Biochemist: A tryptophan on one strand of the target stands out in this site, with helices and loops around it. The target is an acetyltransferase (GNAT) family protein from Lachnospiraceae, and the design is a 75-residue minibinder.

The target sequence is: MRVVLKPVERDDITDKVMARFEQPQTTYYFITNGDEEVGVIRIVDKKDGSRKRISPIWVMSEYRNKGYARQAILEAERVYGANDWCLETILQEKGNLHLYESLGYHQTGRIDKINDRMDIVYYEKD

The starting binder is: MSFKDRATELREKDGILEATLGPTKEEDFQAFLYILIYKVKKSNVTVRIYDEKGNLLKEYKDPKELLDEIIDFLQ

A model of the two together, with the target as the first chain:
């Protein structure tokens, strides 16, 4: 498995997506394995002393639980540095919680209830 | 609204992209749109939209039709 983070290309359609959702100091990458784009990871690095942020990491259903998200996070940490990260994820997606904890992230204790099916939990890595 | 009942699953099998509606964060939905747009532009795939119960809500046999609807949604 060789995961490469490939920046999402700018074109007429992706520009419209960015304008609709407008997010500063952000980079979206395809998570790629060979010729396959299997997911997306977004990294926010403000370079102002604040933690770097992963939000989101999103893998297509048929590629989940095969190590792609793990390898994407490891690659992001290799490129951007291994320390001072944060992220948030959906509590109800239990596999994601185990993944982050196995990579050295810890829950901050903050949990935001969004609706009956979705709570947001927050993680940090020093 | 922005985090509720949006497509949260995407899978590709035999030239068909299948998306399932469900709860998601806005940034997850943005990520979904990027990969959906990319795969639809890369190949001539049929896209099917399902609810969480597995009911087919809509099918796009022509990827240009789906891209046009995405553009309209974004405006």
């Amino acid at each position: 498995m060789r995961v490469v983070l490939k920046p999402v290309e700018r074109d007429d359609i992706t520009d419209k997506v960015m304008a609709r959702f407008e997010q500063p100091q952000t980079t979206y990458y395809f998570i790629t394995n060979g010729d396959e784009e299997v997911g997306v990871i977004r990294i926010v690095d403000k370079k102002d002393g604040s933690r770097k942020r992963i939000s989101p990491i999103w893998v297509m259903s048929e590629y989940r639980n095969k190590g792609y998200a793990r390898q994407a996070i490891l690659e992001a940490e290799r490129v951007y540095g291994a320390n001072d990260w944060c992220l948030e994820t959906i509590l109800q997606e239990k596999g994601n919680l185990h993944l982050y904890e196995s990579l050295g992230y810890h829950q901050t204790g903050r949990i935001d209830k969004i609706n009956d099916r979705m709570d947001i939990v927050y993680y940090e890595k020093d | 609204m922005s985090f509720k009942d949006r497509a949260t699953e995407l899978r590709e099998k035999d030239g068909i992209l299948e998306a399932t509606l469900g709860p998601t964060k806005e940034e997850d939905f943005q990520a979904f749109l990027y990969i959906l747009i990319y795969k639809v532009k890369k190949s001539n795939v049929t896209v099917r939209i399902y609810d969480e119960k597995g009911n087919l809500l809509k099918e796009y046999k022509d990827p240009k039709e789906l891209l046009d609807e995405i553009i309209d949604f974004l405006q």

Structural biologist: That is target W58. The binder lays its first helix across the site, flanked by its first strand and second helix. All structures and binding effects here are computed, not measured, and may be mistaken. Each mutant is made from the running best binder and compared with it.

Biochemist: In the second helix, binder L74 rests against target K16, V17 and R20. What does L74T do?

Structural biologist: It ranks about the same and is not kept. Threonine reaches the same residues, and binder F73 picks up target R20 and F21, which may offset the smaller side chain.

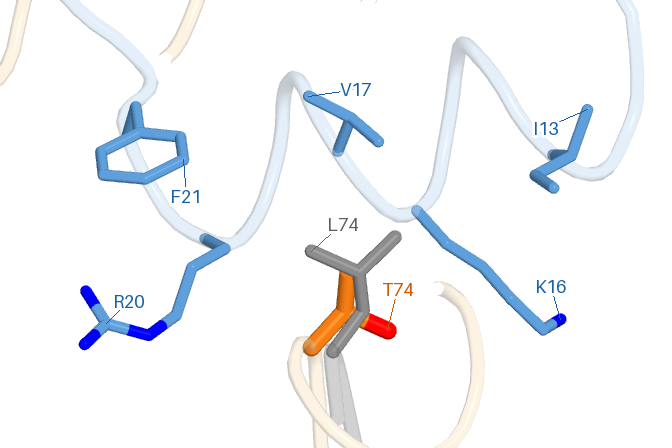
L74T beside target K16, V17 and R20, with the old side chain gray, the new one orange and target residues blue. These views use one predicted model apiece and draw its polar contacts as dashes; the text goes by what most predictions agree on, which may be fewer bonds.

Biochemist: Next is L10I+E12Q+A31L. On the strand, L10 touches target W58 and M60 and pairs backbones with S61, while E12 has a backbone hydrogen bond to target E62. In the first helix, A31 meets target V40.

Structural biologist: This mutant ranks worse. I10 loses target M60, Q12 keeps its bond, and L31 spreads to target Y28, R42, P56, I57 and W58. Crowding at 31 or lost packing at 10 could be responsible.

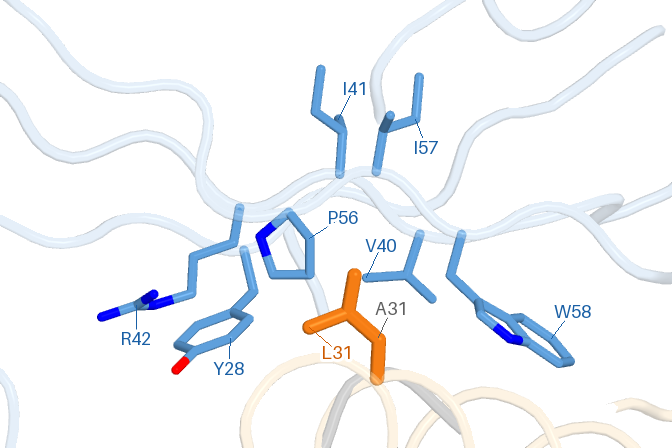
A31L among target Y28, V40, R42, P56 and W58.

Biochemist: What about T24W, at a loop threonine that only grazes target M118?

Structural biologist: Predicted binding is essentially unchanged, and T24 stays. The tryptophan finds no lasting partner, so its bulk probably goes unused.

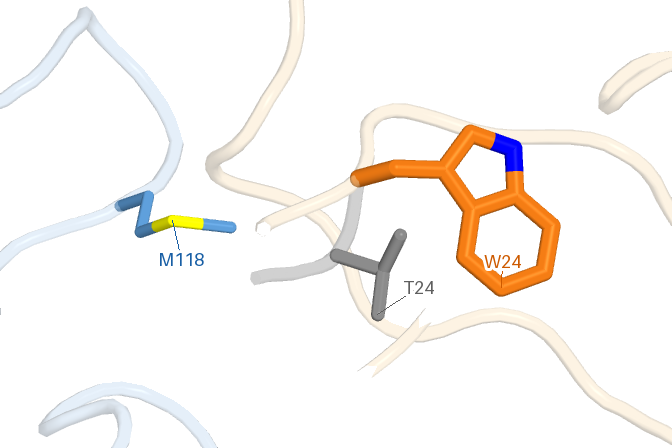
T24W near target M118.

Biochemist: K39, in the binder's first helix, forms a salt bridge with target E36, hydrogen-bonds to the E37 backbone and lies against M60. How does K39F fare?

Structural biologist: It is predicted to weaken binding greatly, and the binder cannot be placed reliably. A phenyl ring has neither a charge nor a hydrogen-bond donor, which likely makes it a poor match for this acidic edge.

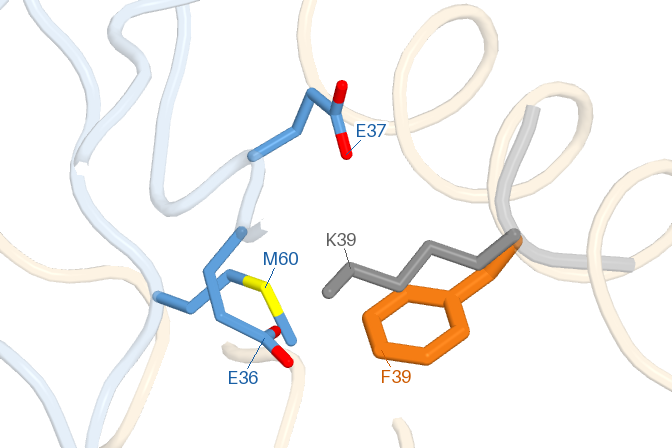
K39F laid onto the earlier pose, with target E36, E37 and M60.

Biochemist: And L10H alone, replacing the leucine that covers target W58 and M60?

Structural biologist: That is a poorer predicted binder. Histidine only brushes target S61 and E62, and the backbone pairing is gone. Leucine's nonpolar fit may help hold the strand in place.

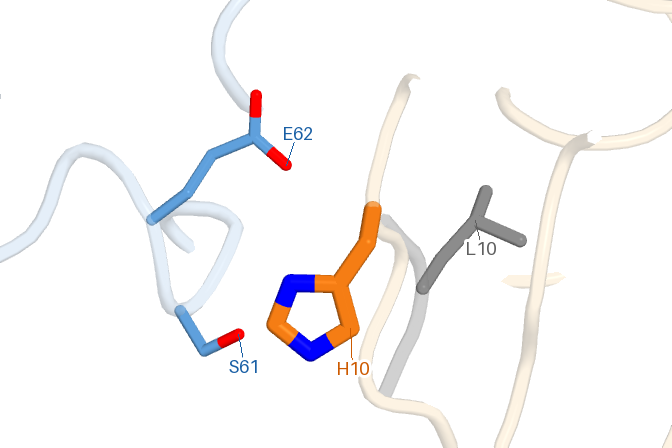
L10H with target S61 and E62, the old binder laid onto the new pose.

Biochemist: K41P changes a first-helix lysine that pairs with target D11. What happens?

Structural biologist: It is predicted to destabilize the complex severely, leaving no trustworthy arrangement. Besides removing the charge, proline lacks a backbone NH and may distort the helix.

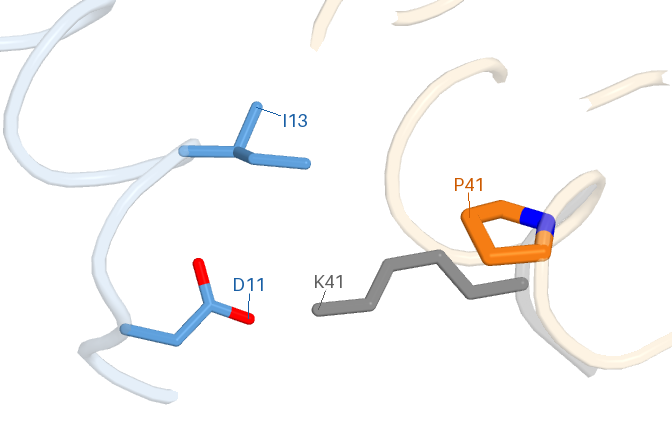
K41P laid onto the earlier pose, with target D11 and I13.

Biochemist: Now A31V+I35A+E52I. A31 touches target V40; I35, a turn along, sits on target F30, G39, W58 and M60; and loop residue E52 pairs with target R117.

Structural biologist: The combination ranks far worse, with no dependable binding geometry. Shrinking I35 plausibly hollows out the nonpolar center, but its effect cannot be separated from the others.

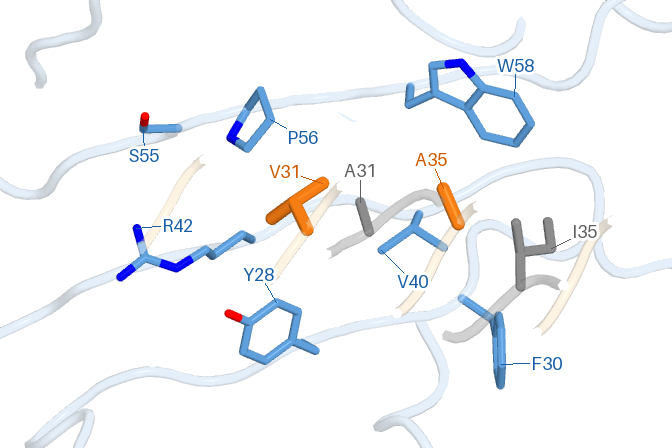
I35A and A31V with target Y28, F30, V40 and W58.

Biochemist: F32M+K39N+E52D alters the ring against target W58, the lysine at target E36 and the glutamate at target R117. What is the result?

Structural biologist: A much poorer predicted binder, whose position on the target is uncertain. Asparagine is short and neutral, so losing the lysine's interactions is one possible cause.

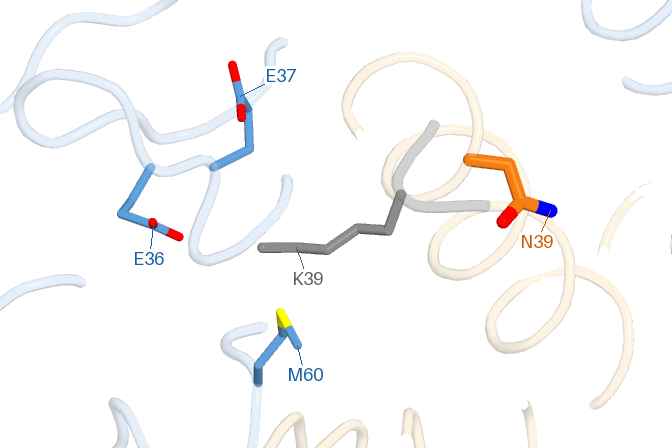
K39N laid onto the earlier pose, with target E36, E37 and M60.

Biochemist: On the strand, binder E9 hydrogen-bonds to target S61 and forms a salt bridge with R64. What does E9A do?

Structural biologist: The ranking hardly moves, and E9 stays. Alanine merely skims target W58, S61 and R64. Those polar bonds may be worth little because water competes for them.

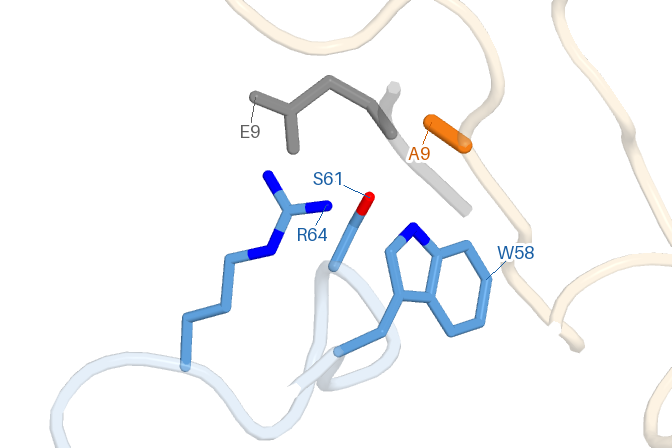
E9A near target W58, S61 and R64.

Biochemist: In the second helix, binder L67 leans on target I13. How about L67I?

Structural biologist: It is predicted to improve binding greatly and becomes the running best. I67 itself only grazes target T14, so its own contacts do not explain the gain. Binder A31 now meets target W58, and binder Y34 meets target I13 and F21, while some other packing is lost. The branched side chain may reseat the first helix.

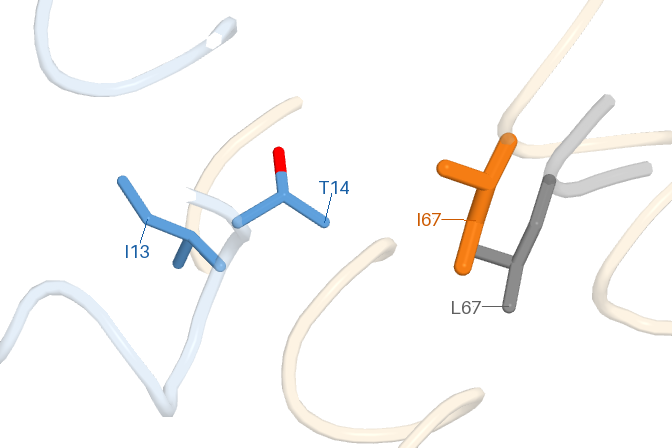
L67I beside target I13 and T14.

Biochemist: With I67 in place, binder K39 hydrogen-bonds to the target E37 backbone and lies along E37 and M60. What does K39N do alone?

Structural biologist: It is predicted to impair binding sharply. Asparagine loses the hydrogen bond and scarcely reaches target M60. Polarity alone seems insufficient, and the position probably needs lysine's length and charged tip.

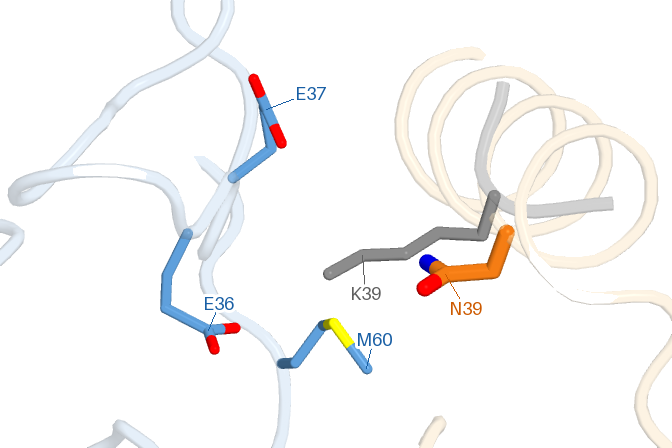
K39N with target E36, E37 and M60.

Biochemist: Binder Q30, in the first helix, touches target F21 and hydrogen-bonds to Y28. And Q30L?

Structural biologist: That ranks far worse. Leucine keeps target F21 but cannot bond to the tyrosine hydroxyl, and binder Y34 trades target I13 and F21 for T14 and M18. Glutamine may help position the helix.

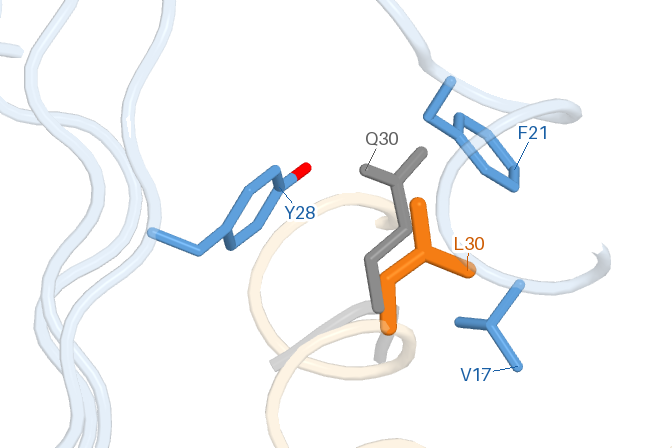
Q30L with target V17, F21 and Y28.

Biochemist: Next is R6D+Y34F+I35L. Loop residue R6 has no steady partner. Y34 lies against target V8, I13, F21 and Y28, and I35 against target E37, V38, G39, W58 and M60.

Structural biologist: This is a better predicted binder, and all three mutations join the running best. F34 keeps the tyrosine's partners and adds target V17, L35 meets target F30, E37, G39 and M60, and D6 stays unengaged. Dropping a hydroxyl may suit this largely nonpolar patch, but no single mutation can be credited.

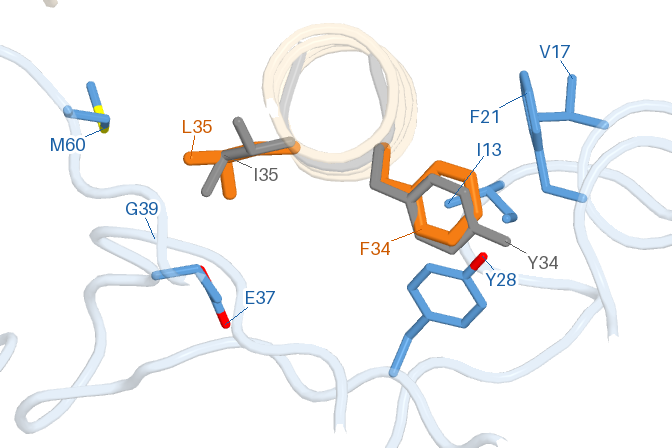
Y34F and I35L with target I13, V17, F21, Y28, E37 and M60.

Biochemist: What about E27R+Y38F+K39R, all in the first helix? E27 forms salt bridges with target R42 and R53, Y38 hydrogen-bonds to target K6 and E37, and K39 pairs with target E36.

Structural biologist: Together they are predicted to weaken binding greatly. R39 preserves the lysine's interactions, but F38 loses the hydrogen bonds and R27 puts positive charge beside target R42. Repulsion is a likely contributor, perhaps along with the missing hydroxyl.

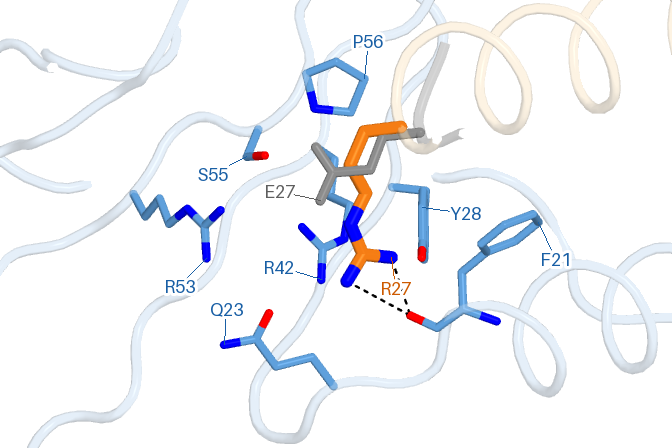
E27R with target R42, R53, S55 and P56.

Biochemist: Binder F34 nestles among target V8, I13, V17, F21 and Y28. How does F34I compare?

Structural biologist: It comes out about level, so F34 stays. Isoleucine gives up target V17 and gains F30, suggesting that nonpolar bulk serves here with or without a ring.

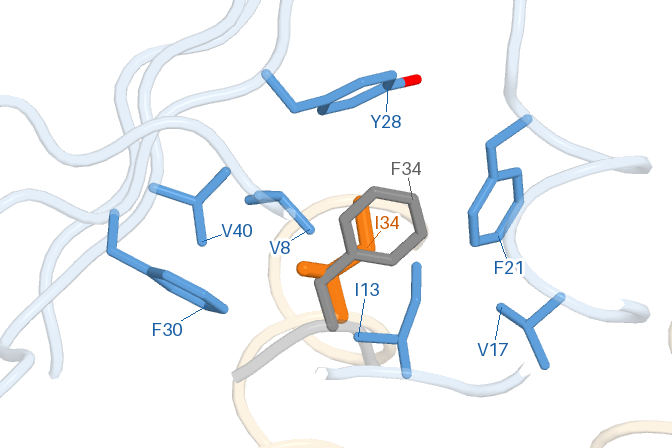
F34I among target V8, I13, V17, F21, Y28 and F30.

Biochemist: In K4E+D6L+E27Y, loop residue K4 just brushes target R117, D6 has no lasting contact, and E27 pairs with target R42 and R53. What follows?

Structural biologist: The mutant is predicted to impair binding. Neither new loop residue engages the target. Y27 rests on target R42, S55 and P56, but that packing probably cannot replace the salt bridges.

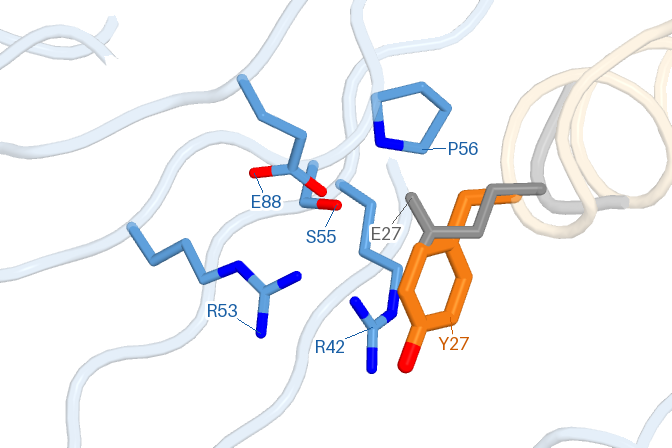
E27Y with target R42, R53, S55, P56 and E88.

Biochemist: And K4R+F32K+K42R? K4 grazes target R117, F32 lies on target W58, and first-helix K42 bonds to the target's D35 backbone and E37 side chain.

Structural biologist: It is predicted to destabilize the complex badly, and no reliable placement emerges. Putting a charge into the nonpolar contact at 32 is a plausible cause, though the arginines may contribute.

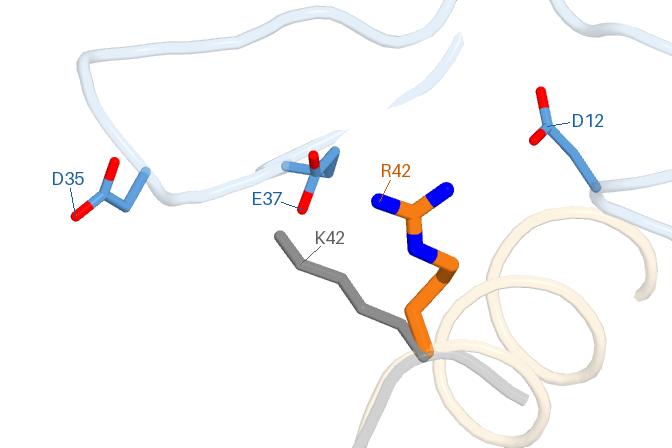
K42R laid onto the earlier pose, with target D12, D35 and E37.

Biochemist: E27N+D28P+F32S changes the glutamate facing the target's arginines, plus first-helix residues that touch target W58. How does it rank?

Structural biologist: Far worse. N27 has no steady contact, P28 only skims target P56 and W58, and S32 still touches that tryptophan. Lost charge pairing, a smaller side chain and proline's backbone constraints could each matter.

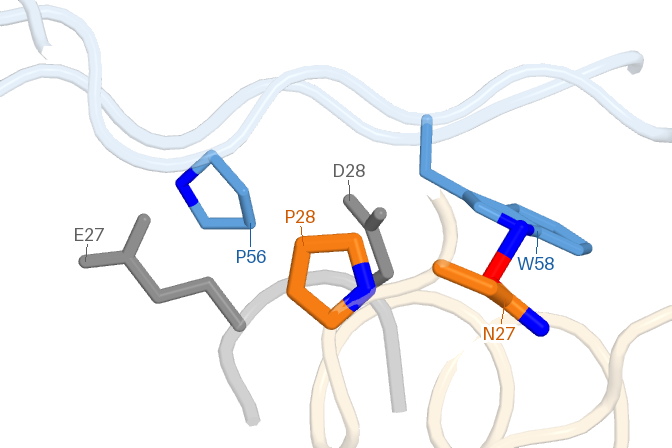
E27N and D28P with target P56 and W58, the old binder laid onto the new pose.

Biochemist: What of M1L+R11H+I71D? Terminal M1 scarcely meets target N115, strand residue R11 lies against target E62, and second-helix I71 against target K16.

Structural biologist: It ranks worse. L1 has no lasting partner, H11 keeps target E62, and D71 keeps target K16 while hydrogen-bonding to T14. The contacts do not explain the decline, although aspartate generally favors helices less than isoleucine does.

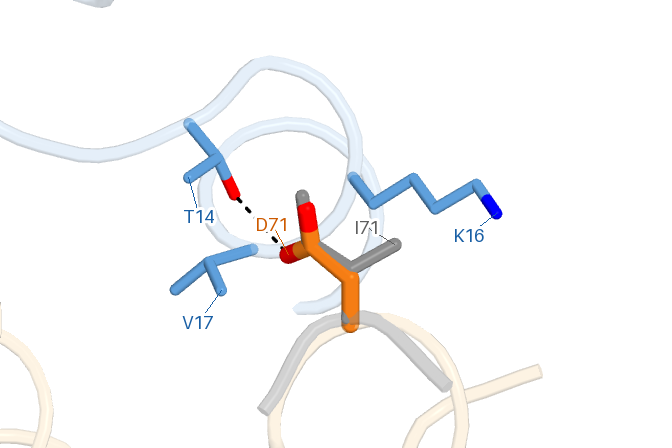
I71D with target T14, K16 and V17.

Biochemist: Which design is best overall?

Structural biologist: The one carrying R6D+Y34F+I35L+L67I. It ranks far better than the start, and its interface is predicted with confidence.

Its sequence is: MSFKDDATELREKDGILEATLGPTKEEDFQAFLFLLIYKVKKSNVTVRIYDEKGNLLKEYKDPKELIDEIIDFLQ

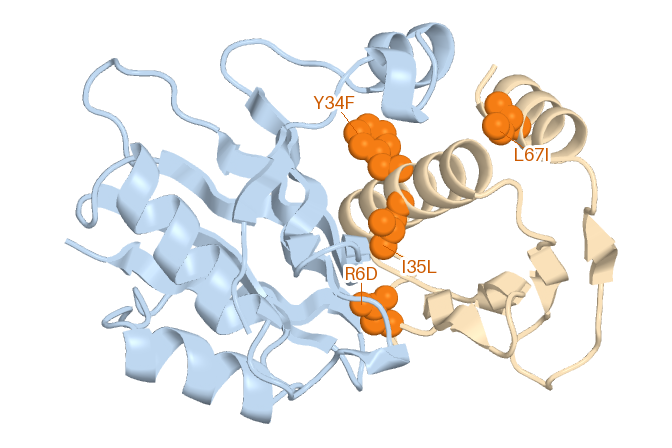
The final complex, with the target pale blue, the binder pale orange and side chains that differ from the start as orange spheres.

Biochemist: So what does this target want from a binder?

Structural biologist: The predictions favor a helix with a nonpolar middle and charged ends. Binder A31 and F32 sit by target W58, phenylalanine or isoleucine at 34 faces target I13, F21 and Y28, and L35 covers target F30 and M60. On the strand, L10 adds packing and backbone pairing. Isoleucine is favored over leucine at 67, probably through an indirect effect.

Around that core, they favor glutamate at 27 facing target R42 and R53, glutamine at 30, and lysine at 39 reaching target E36 and E37. Binder Y38 and K42 also bond to that acidic edge, though they, like E27, change only alongside other residues.

The changes to avoid are a neutral replacement for K39, leucine at 30, histidine at 10 and proline in the first helix. Combined mutants also caution against removing the charge at 27, making 32 polar or shrinking 35. Binder positions 9, 24 and 74 tolerate the substitutions discussed, and extra contacts alone do not make a better predicted binder.